User: The target is a filamentous hemagglutinin from Xanthomonas vasicola, possibly just one domain. Its site mixes small, nonpolar strand residues with arginines and amides. How can an antibody Fv pack against the former while satisfying the latter?

Target: MDNGGALLAGANFDAHVLGTLTNTGSIAGRQLVSLDAGRIEHLGGRISGNQVALTSASDIDIQGRACER

Starting Fv: VH: QVQLQQWGAGLLKPSETLSLTCGVYGESISLQAWSWVRQPPGKRLEWIGEIYPNGQTNYHPSLKSRVTISLDMSKNQFSLNLTSVTAADTAVYFCARLNTDLLFALDPWGQGTLVTVSS VL: DIQMTQSPSFVSASVGDRVTITCRASQGIDSGLAWYQQKPGKAPKLVIYAASNLQSGVPSRFSGSGSGTEFTLTISSLQPEDFATYYCQHSYDSASFGQGTKLEIK

Backbone model:
Amino acid sequence: MDNGGALLAGANFDAHVLGTLTNTGSIAGRQLVSLDAGRIEHLGGRISGNQVALTSASDIDIQGRACER
Amino acid sequence: QVQLQQWGAGLLKPSETLSLTCGVYGESISLQAWSWVRQPPGKRLEWIGEIYPNGQTNYHPSLKSRVTISLDMSKNQFSLNLTSVTAADTAVYFCARLNTDLLFALDPWGQGTLVTVSS
Amino acid sequence: DIQMTQSPSFVSASVGDRVTITCRASQGIDSGLAWYQQKPGKAPKLVIYAASNLQSGVPSRFSGSGSGTEFTLTISSLQPEDFATYYCQHSYDSASFGQGTKLEIK
């Protein structure tokens, strides 16, 4: 799953990806942003929520701006 | 800097449809969410609703049956329609960016449009 | 519905005073609260987002605190340009505003 745009939710954003989730864009929810993938690559995008939970079967690679609450 | 400018008719008769448009300058409308807020004279701010880039909307329950918020990606604009207006709908109407990088705070705002519904 | 209640409704204060305005939510909203300043005839201006973060361009005399159900906006030393109406707003599952606090010169 690749996100270079905006994935926005009015309350909770929840994604379950078997493979790699690559984010160069924006992922946001008002409350919980929960990303669960085999691998997470956050590469210069933004992940925003009251709470952010990142779960990966392997590594989480962060080369962009961190999550904001 | 992102700027919002709004326009539309400011004087309506009862039962008419309120229609306002907000132009977004300096950013693609597809990157954020967008909101309408109103303020009756001398009263508190009242959230009307919001629209997301995928077209999903969320409306104040008391207005949901009469309100429509729409996106126009080709013009980089979003709009408000409120049907069957009454004097109770007299207010200043603001468009605003629902800024997801600021935990959905409203920033920036349009300049406001006074809409008067004759009694 | 999440109800937002501000107190006080009015503050009469002098330049240089420290002012604290309180906002209470009817249920928990984590840090999903913003503060706005509005002057007559103008659109609101964002002051604080996510309960405690100062918006860019807002003077450091403004600060926000709180989480859950109780939140405060503090102006540490009032300036003439700070006389306005202040609104809190939750952004937890929708948006609703407090009734406002009018800050007037004494």

Advisor: It has to match both shape and polarity, since burying an unpartnered polar group is costly. All structures and outcomes here are computed, not measured. HC and LC mark the antibody's heavy and light chains, each numbered sequentially.

User: Is HC p.Leu98Phe + LC p.Ala50Asp + LC p.Asp93Thr predicted to bind more tightly than the starting baseline?

Advisor: No, predicted binding is weaker, so the baseline stays. HC Leu98 and LC Asp93 only graze target Arg30, as LC Ala50 does target Arg69. The variant has no reliable pose, leaving the cause unclear.

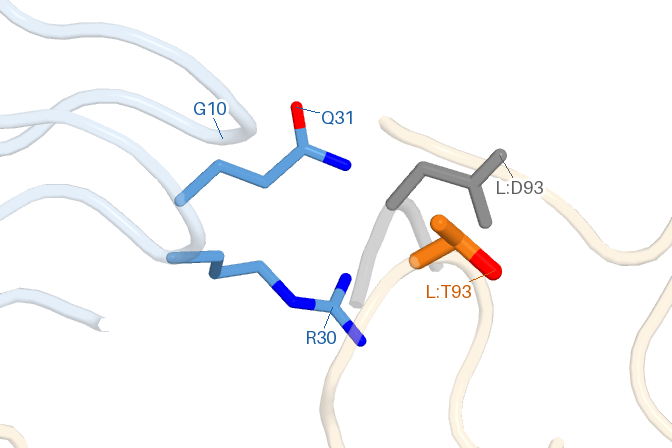
LC p.Asp93Thr near target Gly10, Arg30 and Gln31, with the old side chain gray, the new orange and target residues blue. Each close-up shows one of several predicted models, with close polar atoms joined by dashes; a bond that most other predictions lack is treated as absent in the text.

User: Will the target be bound less tightly after HC p.Leu98Tyr + HC p.Asp101Glu + LC p.Ser31Asn?

Advisor: No, more tightly in the model, making this the baseline. HC Tyr98 still just brushes target Arg30, and the longer HC Glu101 keeps the salt bridge to target Arg46. LC Asn31 hydrogen-bonds to target Asn50 and Arg69, as serine did, but now through Arg69's backbone. The contacts change too subtly to single out a cause.

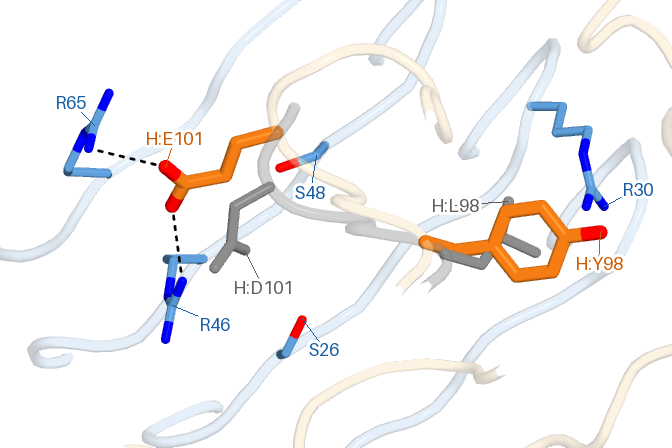
HC p.Asp101Glu + HC p.Leu98Tyr with target Arg30, Arg46 and Arg65.

User: Your verdict on HC p.Tyr98Glu + LC p.Tyr92Ser: tighter, looser or the same?

Advisor: Much looser, by prediction, and both swaps are dropped. LC Tyr92 packs against target Gln31 and makes a backbone hydrogen bond to it. Serine may be too small to preserve the packing, but there is no dependable pose, and an acid arrives beside target Arg30 simultaneously.

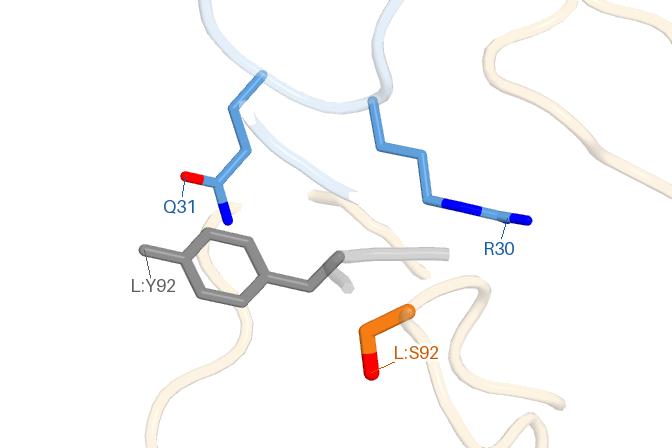
LC p.Tyr92Ser beside target Arg30 and Gln31.

User: Does HC p.Leu31Ile + HC p.Thr100Ile + LC p.Tyr92Gln bind more tightly than the baseline?

Advisor: No, expected binding is far weaker, so the baseline holds. HC Leu31 skims target Ala6 and Leu8, while HC Thr100 rests on target Leu8 and Ala28. Isoleucine could crowd that surface, or losing the LC ring beside target Gln31 could hurt. No trustworthy pose emerges to separate these possibilities.

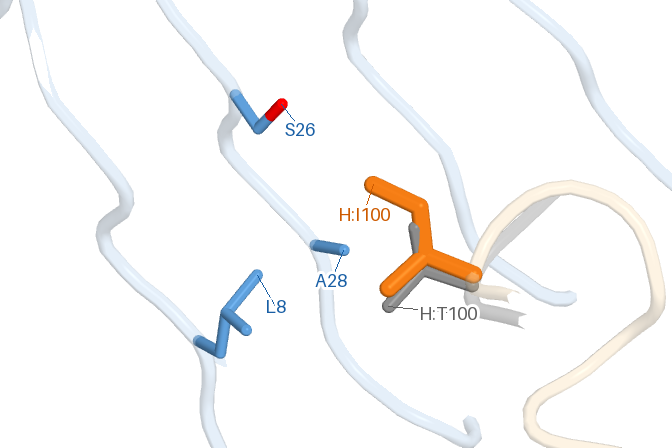
HC p.Thr100Ile with target Leu8, Ser26 and Ala28.

User: Will HC p.Leu103Ala + LC p.Tyr92Trp + LC p.Asp93Tyr loosen binding?

Advisor: No, it is predicted to tighten, and this design becomes the baseline. HC Ala103 keeps leucine's contact with target Arg69 but gives up Arg30 and Asn50. The broader LC Trp92 holds target Gln31 and also reaches Asn50, which gains a hydrogen bond from LC Asp30. LC Tyr93 turns a glancing contact with target Arg30 into a backbone hydrogen bond. Together, the LC gains plausibly outweigh the lost packing.

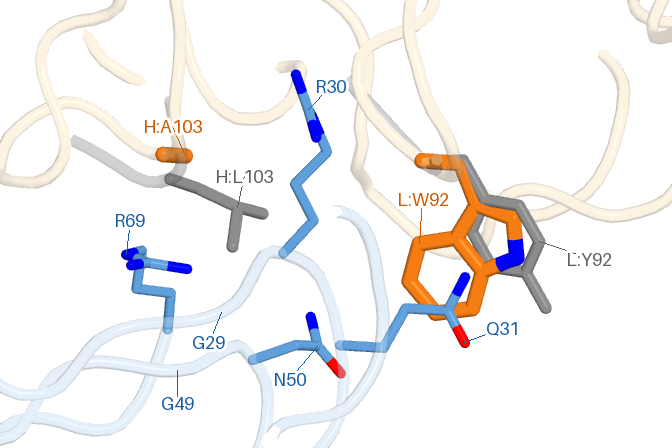
LC p.Tyr92Trp + HC p.Leu103Ala with target Arg30, Gln31, Asn50 and Arg69.

User: What is the call on HC p.Tyr98Asp?

Advisor: Looser in the prediction, so tyrosine stays. Aspartate forms a salt bridge with target Arg30, which tyrosine hardly touches, and LC Ser91 and Ser94 gain backbone hydrogen bonds to it. However, HC Thr100 loses its packing against target Ala28. HC Glu50 already pairs with that arginine, so a second acid may not repay the cost of shedding its water.

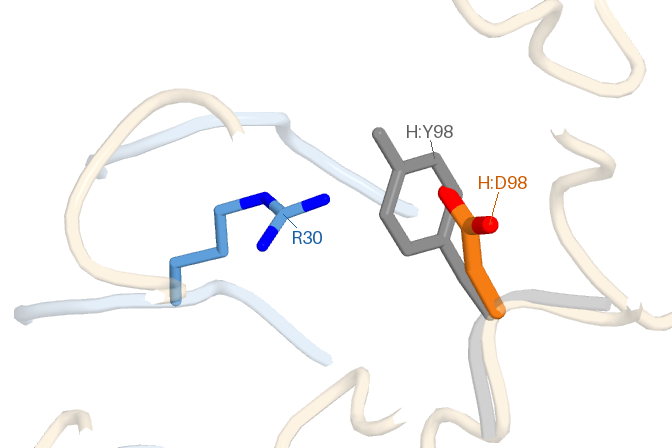
HC p.Tyr98Asp beside target Arg30.

User: Does LC p.Ser91Gln + LC p.Tyr93Asn give tighter binding?

Advisor: Yes, modelled binding is tighter, and both swaps join the baseline. LC Gln91 hydrogen-bonds to target Arg30, which serine only brushes, while LC Asn93 gives up tyrosine's backbone bond to it. HC Leu31 also settles against target Gly5. A longer, neutral partner may suit the arginine, though neither swap is tested alone.

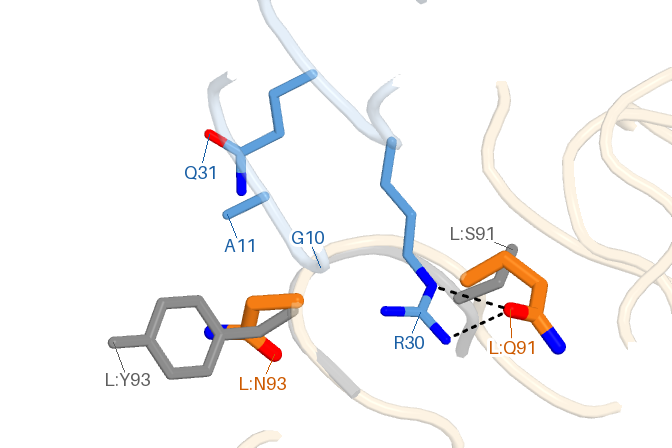
LC p.Tyr93Asn + LC p.Ser91Gln with target Gly10, Ala11, Arg30 and Gln31.

User: Will the target be held less tightly after HC p.Pro53Trp + HC p.Ala103Gly + LC p.Trp92Thr?

Advisor: Yes, far less tightly by prediction, so nothing carries forward. Packing is at stake in each place: HC Pro53 against target Leu8, HC Ala103 against target Arg69, and LC Trp92 against target Gln31 and Asn50. Without a credible pose, the loss cannot be apportioned.

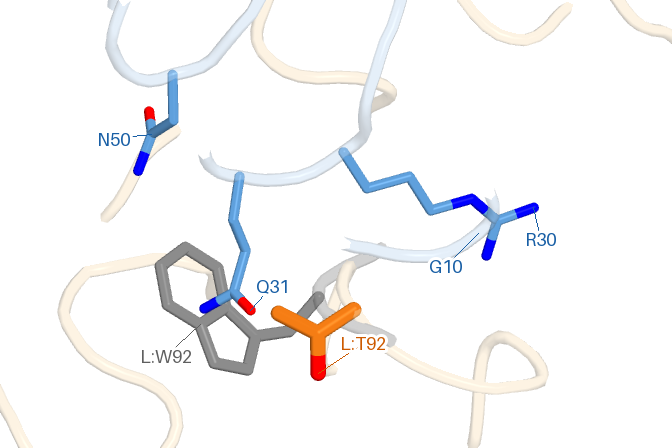
LC p.Trp92Thr with target Arg30, Gln31 and Asn50.

User: Tighter, looser or the same for HC p.Tyr52Asn + HC p.Pro53Tyr?

Advisor: Much looser, as computed, and the baseline stands. HC Tyr52 lies across target Leu8, Ala9 and Gly10 and hydrogen-bonds to Arg30. Asparagine probably cannot do both jobs, and replacing proline may reshape the loop, although the model cannot place this variant with confidence.

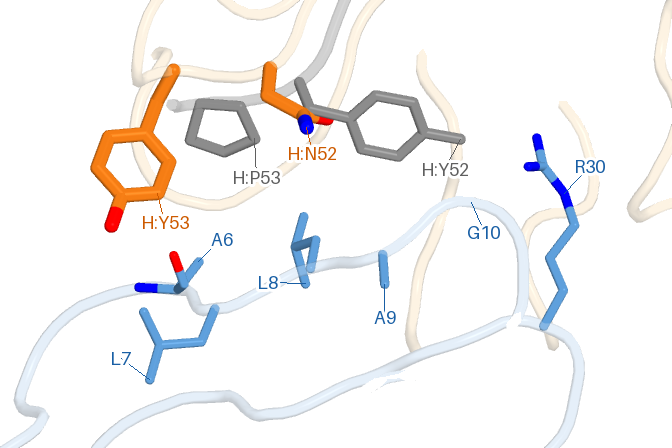
HC p.Tyr52Asn + HC p.Pro53Tyr, laid onto the baseline's pose, with target Leu8, Ala9, Gly10 and Arg30.

User: Does HC p.Ser30Thr + HC p.Glu50Asp bind more tightly?

Advisor: No, predicted binding is far weaker, and the pair is discarded. HC Ser30 merely grazes target Ala6, whereas HC Glu50 forms a salt bridge with target Arg30. Aspartate keeps the charge but may fall short, an inference with no reliable pose to check it.

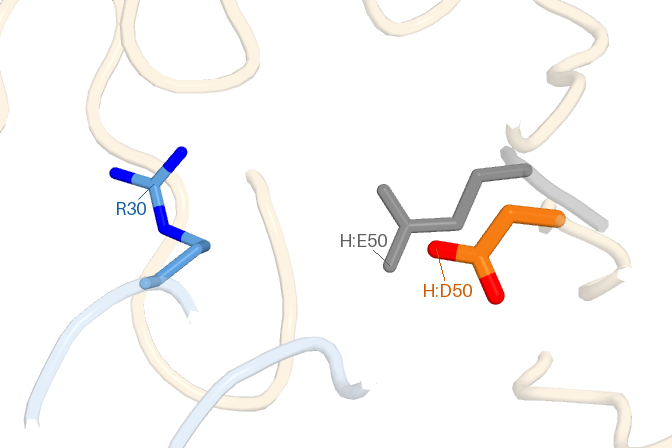
HC p.Glu50Asp beside target Arg30.

User: Will binding weaken with HC p.Tyr52Phe + LC p.Ser94Asn + LC p.Ala95Lys?

Advisor: Yes, greatly in the model, so the baseline is unchanged. Phenylalanine lacks the hydroxyl that lets tyrosine hydrogen-bond to target Arg30. Both LC positions sit at that arginine's fringe, where lysine could repel it. Either might matter, but the pose is unresolved.

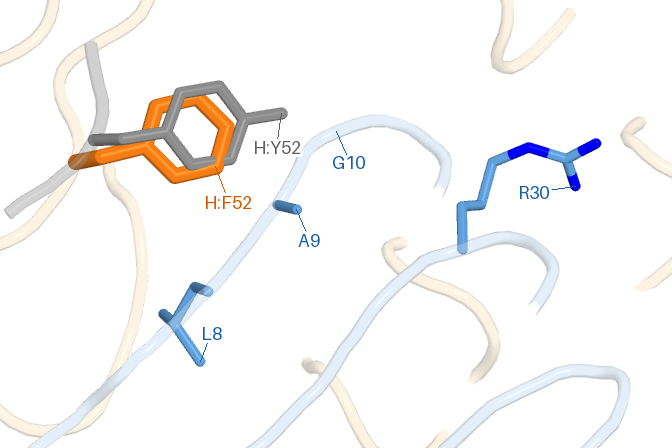
HC p.Tyr52Phe with target Leu8, Ala9, Gly10 and Arg30.

User: What is the verdict on HC p.Ser30Val + HC p.Thr100His + LC p.Asn31Glu?

Advisor: Far looser, by prediction, and none is kept. HC Ser30 makes little contact, but histidine may be too bulky for HC Thr100's place against target Leu8 and Ala28. Glutamate also cannot donate hydrogen bonds as LC Asn31 can near target Asn50 and the Arg69 backbone. No convincing pose supports either explanation.

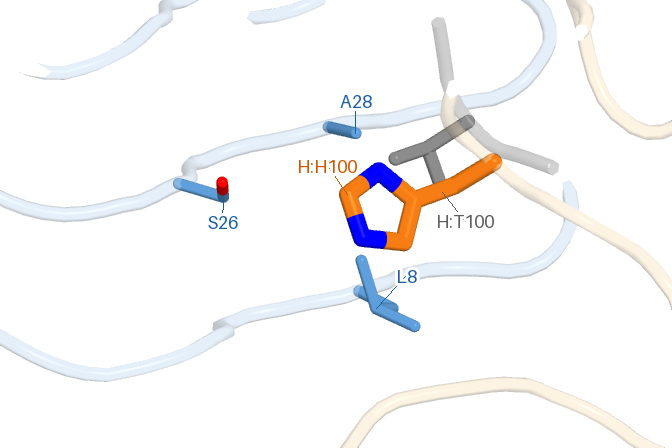
HC p.Thr100His with target Leu8, Ser26 and Ala28.

User: Is HC p.Pro53Val + HC p.Tyr98Asp a tighter binder than the baseline?

Advisor: No, it is predicted to be much weaker, with an uncertain pose, and is set aside. The aspartate near target Arg30 is already unfavorable alone in an earlier baseline. Valine may add to that by disturbing proline's fit against target Leu8.

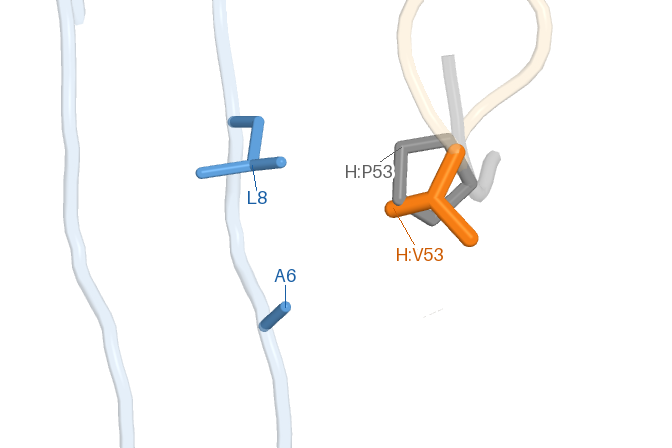
HC p.Pro53Val near target Ala6 and Leu8.

User: Will the target be bound less tightly after HC p.Glu50Asp + HC p.Pro53Gly?

Advisor: Yes, computed binding falls sharply, so the baseline remains. The acid facing target Arg30 shortens, while glycine removes the ring touching target Leu8 and probably makes the loop floppier. No dependable pose shows which matters more.

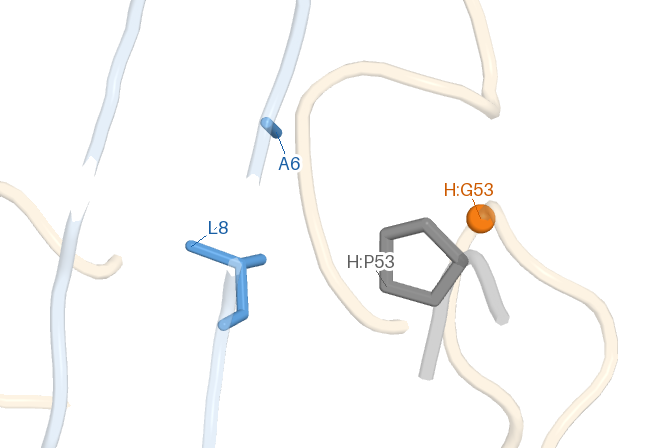
HC p.Pro53Gly, laid onto the baseline's pose, near target Ala6 and Leu8.

User: Tighter, looser or the same with HC p.Ala103Phe?

Advisor: Tighter in the prediction, and this becomes the baseline. Alanine packs only against target Arg69, while phenylalanine spans Cys67, Glu68 and Arg69. HC Glu101 adds a salt bridge to target Arg65 and a backbone hydrogen bond to Arg46. LC Asn31 gains a hydrogen bond to target Arg69, though both it and LC Trp92 let go of target Asn50. This swap alone accounts for the gain, probably because the ring covers surface that neither alanine nor leucine packs against.

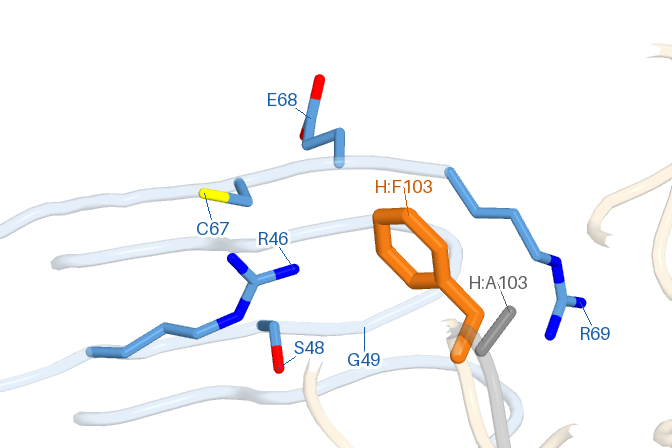
HC p.Ala103Phe with target Arg46, Cys67, Glu68 and Arg69.

User: Which design is best overall, and what does this target want?

Advisor: That last one, predicted to bind far more tightly than the start. Relative to the starting Fv, it carries HC p.Leu98Tyr + HC p.Asp101Glu + HC p.Leu103Phe + LC p.Ser31Asn + LC p.Ser91Gln + LC p.Tyr92Trp + LC p.Asp93Asn.

Final Fv: VH: QVQLQQWGAGLLKPSETLSLTCGVYGESISLQAWSWVRQPPGKRLEWIGEIYPNGQTNYHPSLKSRVTISLDMSKNQFSLNLTSVTAADTAVYFCARYNTELFFALDPWGQGTLVTVSS VL: DIQMTQSPSFVSASVGDRVTITCRASQGIDNGLAWYQQKPGKAPKLVIYAASNLQSGVPSRFSGSGSGTEFTLTISSLQPEDFATYYCQHQWNSASFGQGTKLEIK

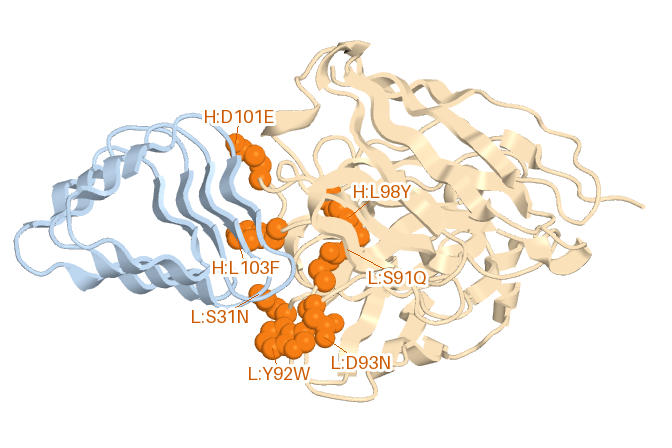
The whole final complex, with the target pale blue, the binder pale orange and side chains that differ from the start as orange spheres.

The predictions favor meeting target Arg30 with a long acid, HC Glu50, surrounded by neutral hydrogen-bond partners: HC Tyr52, HC Tyr98 and LC Gln91. Target Arg46 and Arg65 pair with HC Glu101, Asn50 with LC Asp30, and Arg69 with the amide of LC Asn31.

For packing, they favor compact HC Pro53 and Thr100 against target Leu8, and aromatic rings elsewhere: HC Tyr52 over target Leu8 to Gly10, HC Phe104 over Ala28 to Arg30, HC Phe103 over Cys67 to Arg69, and LC Trp92 against Gln31.

They argue against an extra acid at HC 98. Also avoid shortening HC Glu50, replacing HC Tyr52 or Pro53, enlarging HC Thr100 or removing the ring at LC 92, though these warnings are less certain because the swaps appear only in combinations.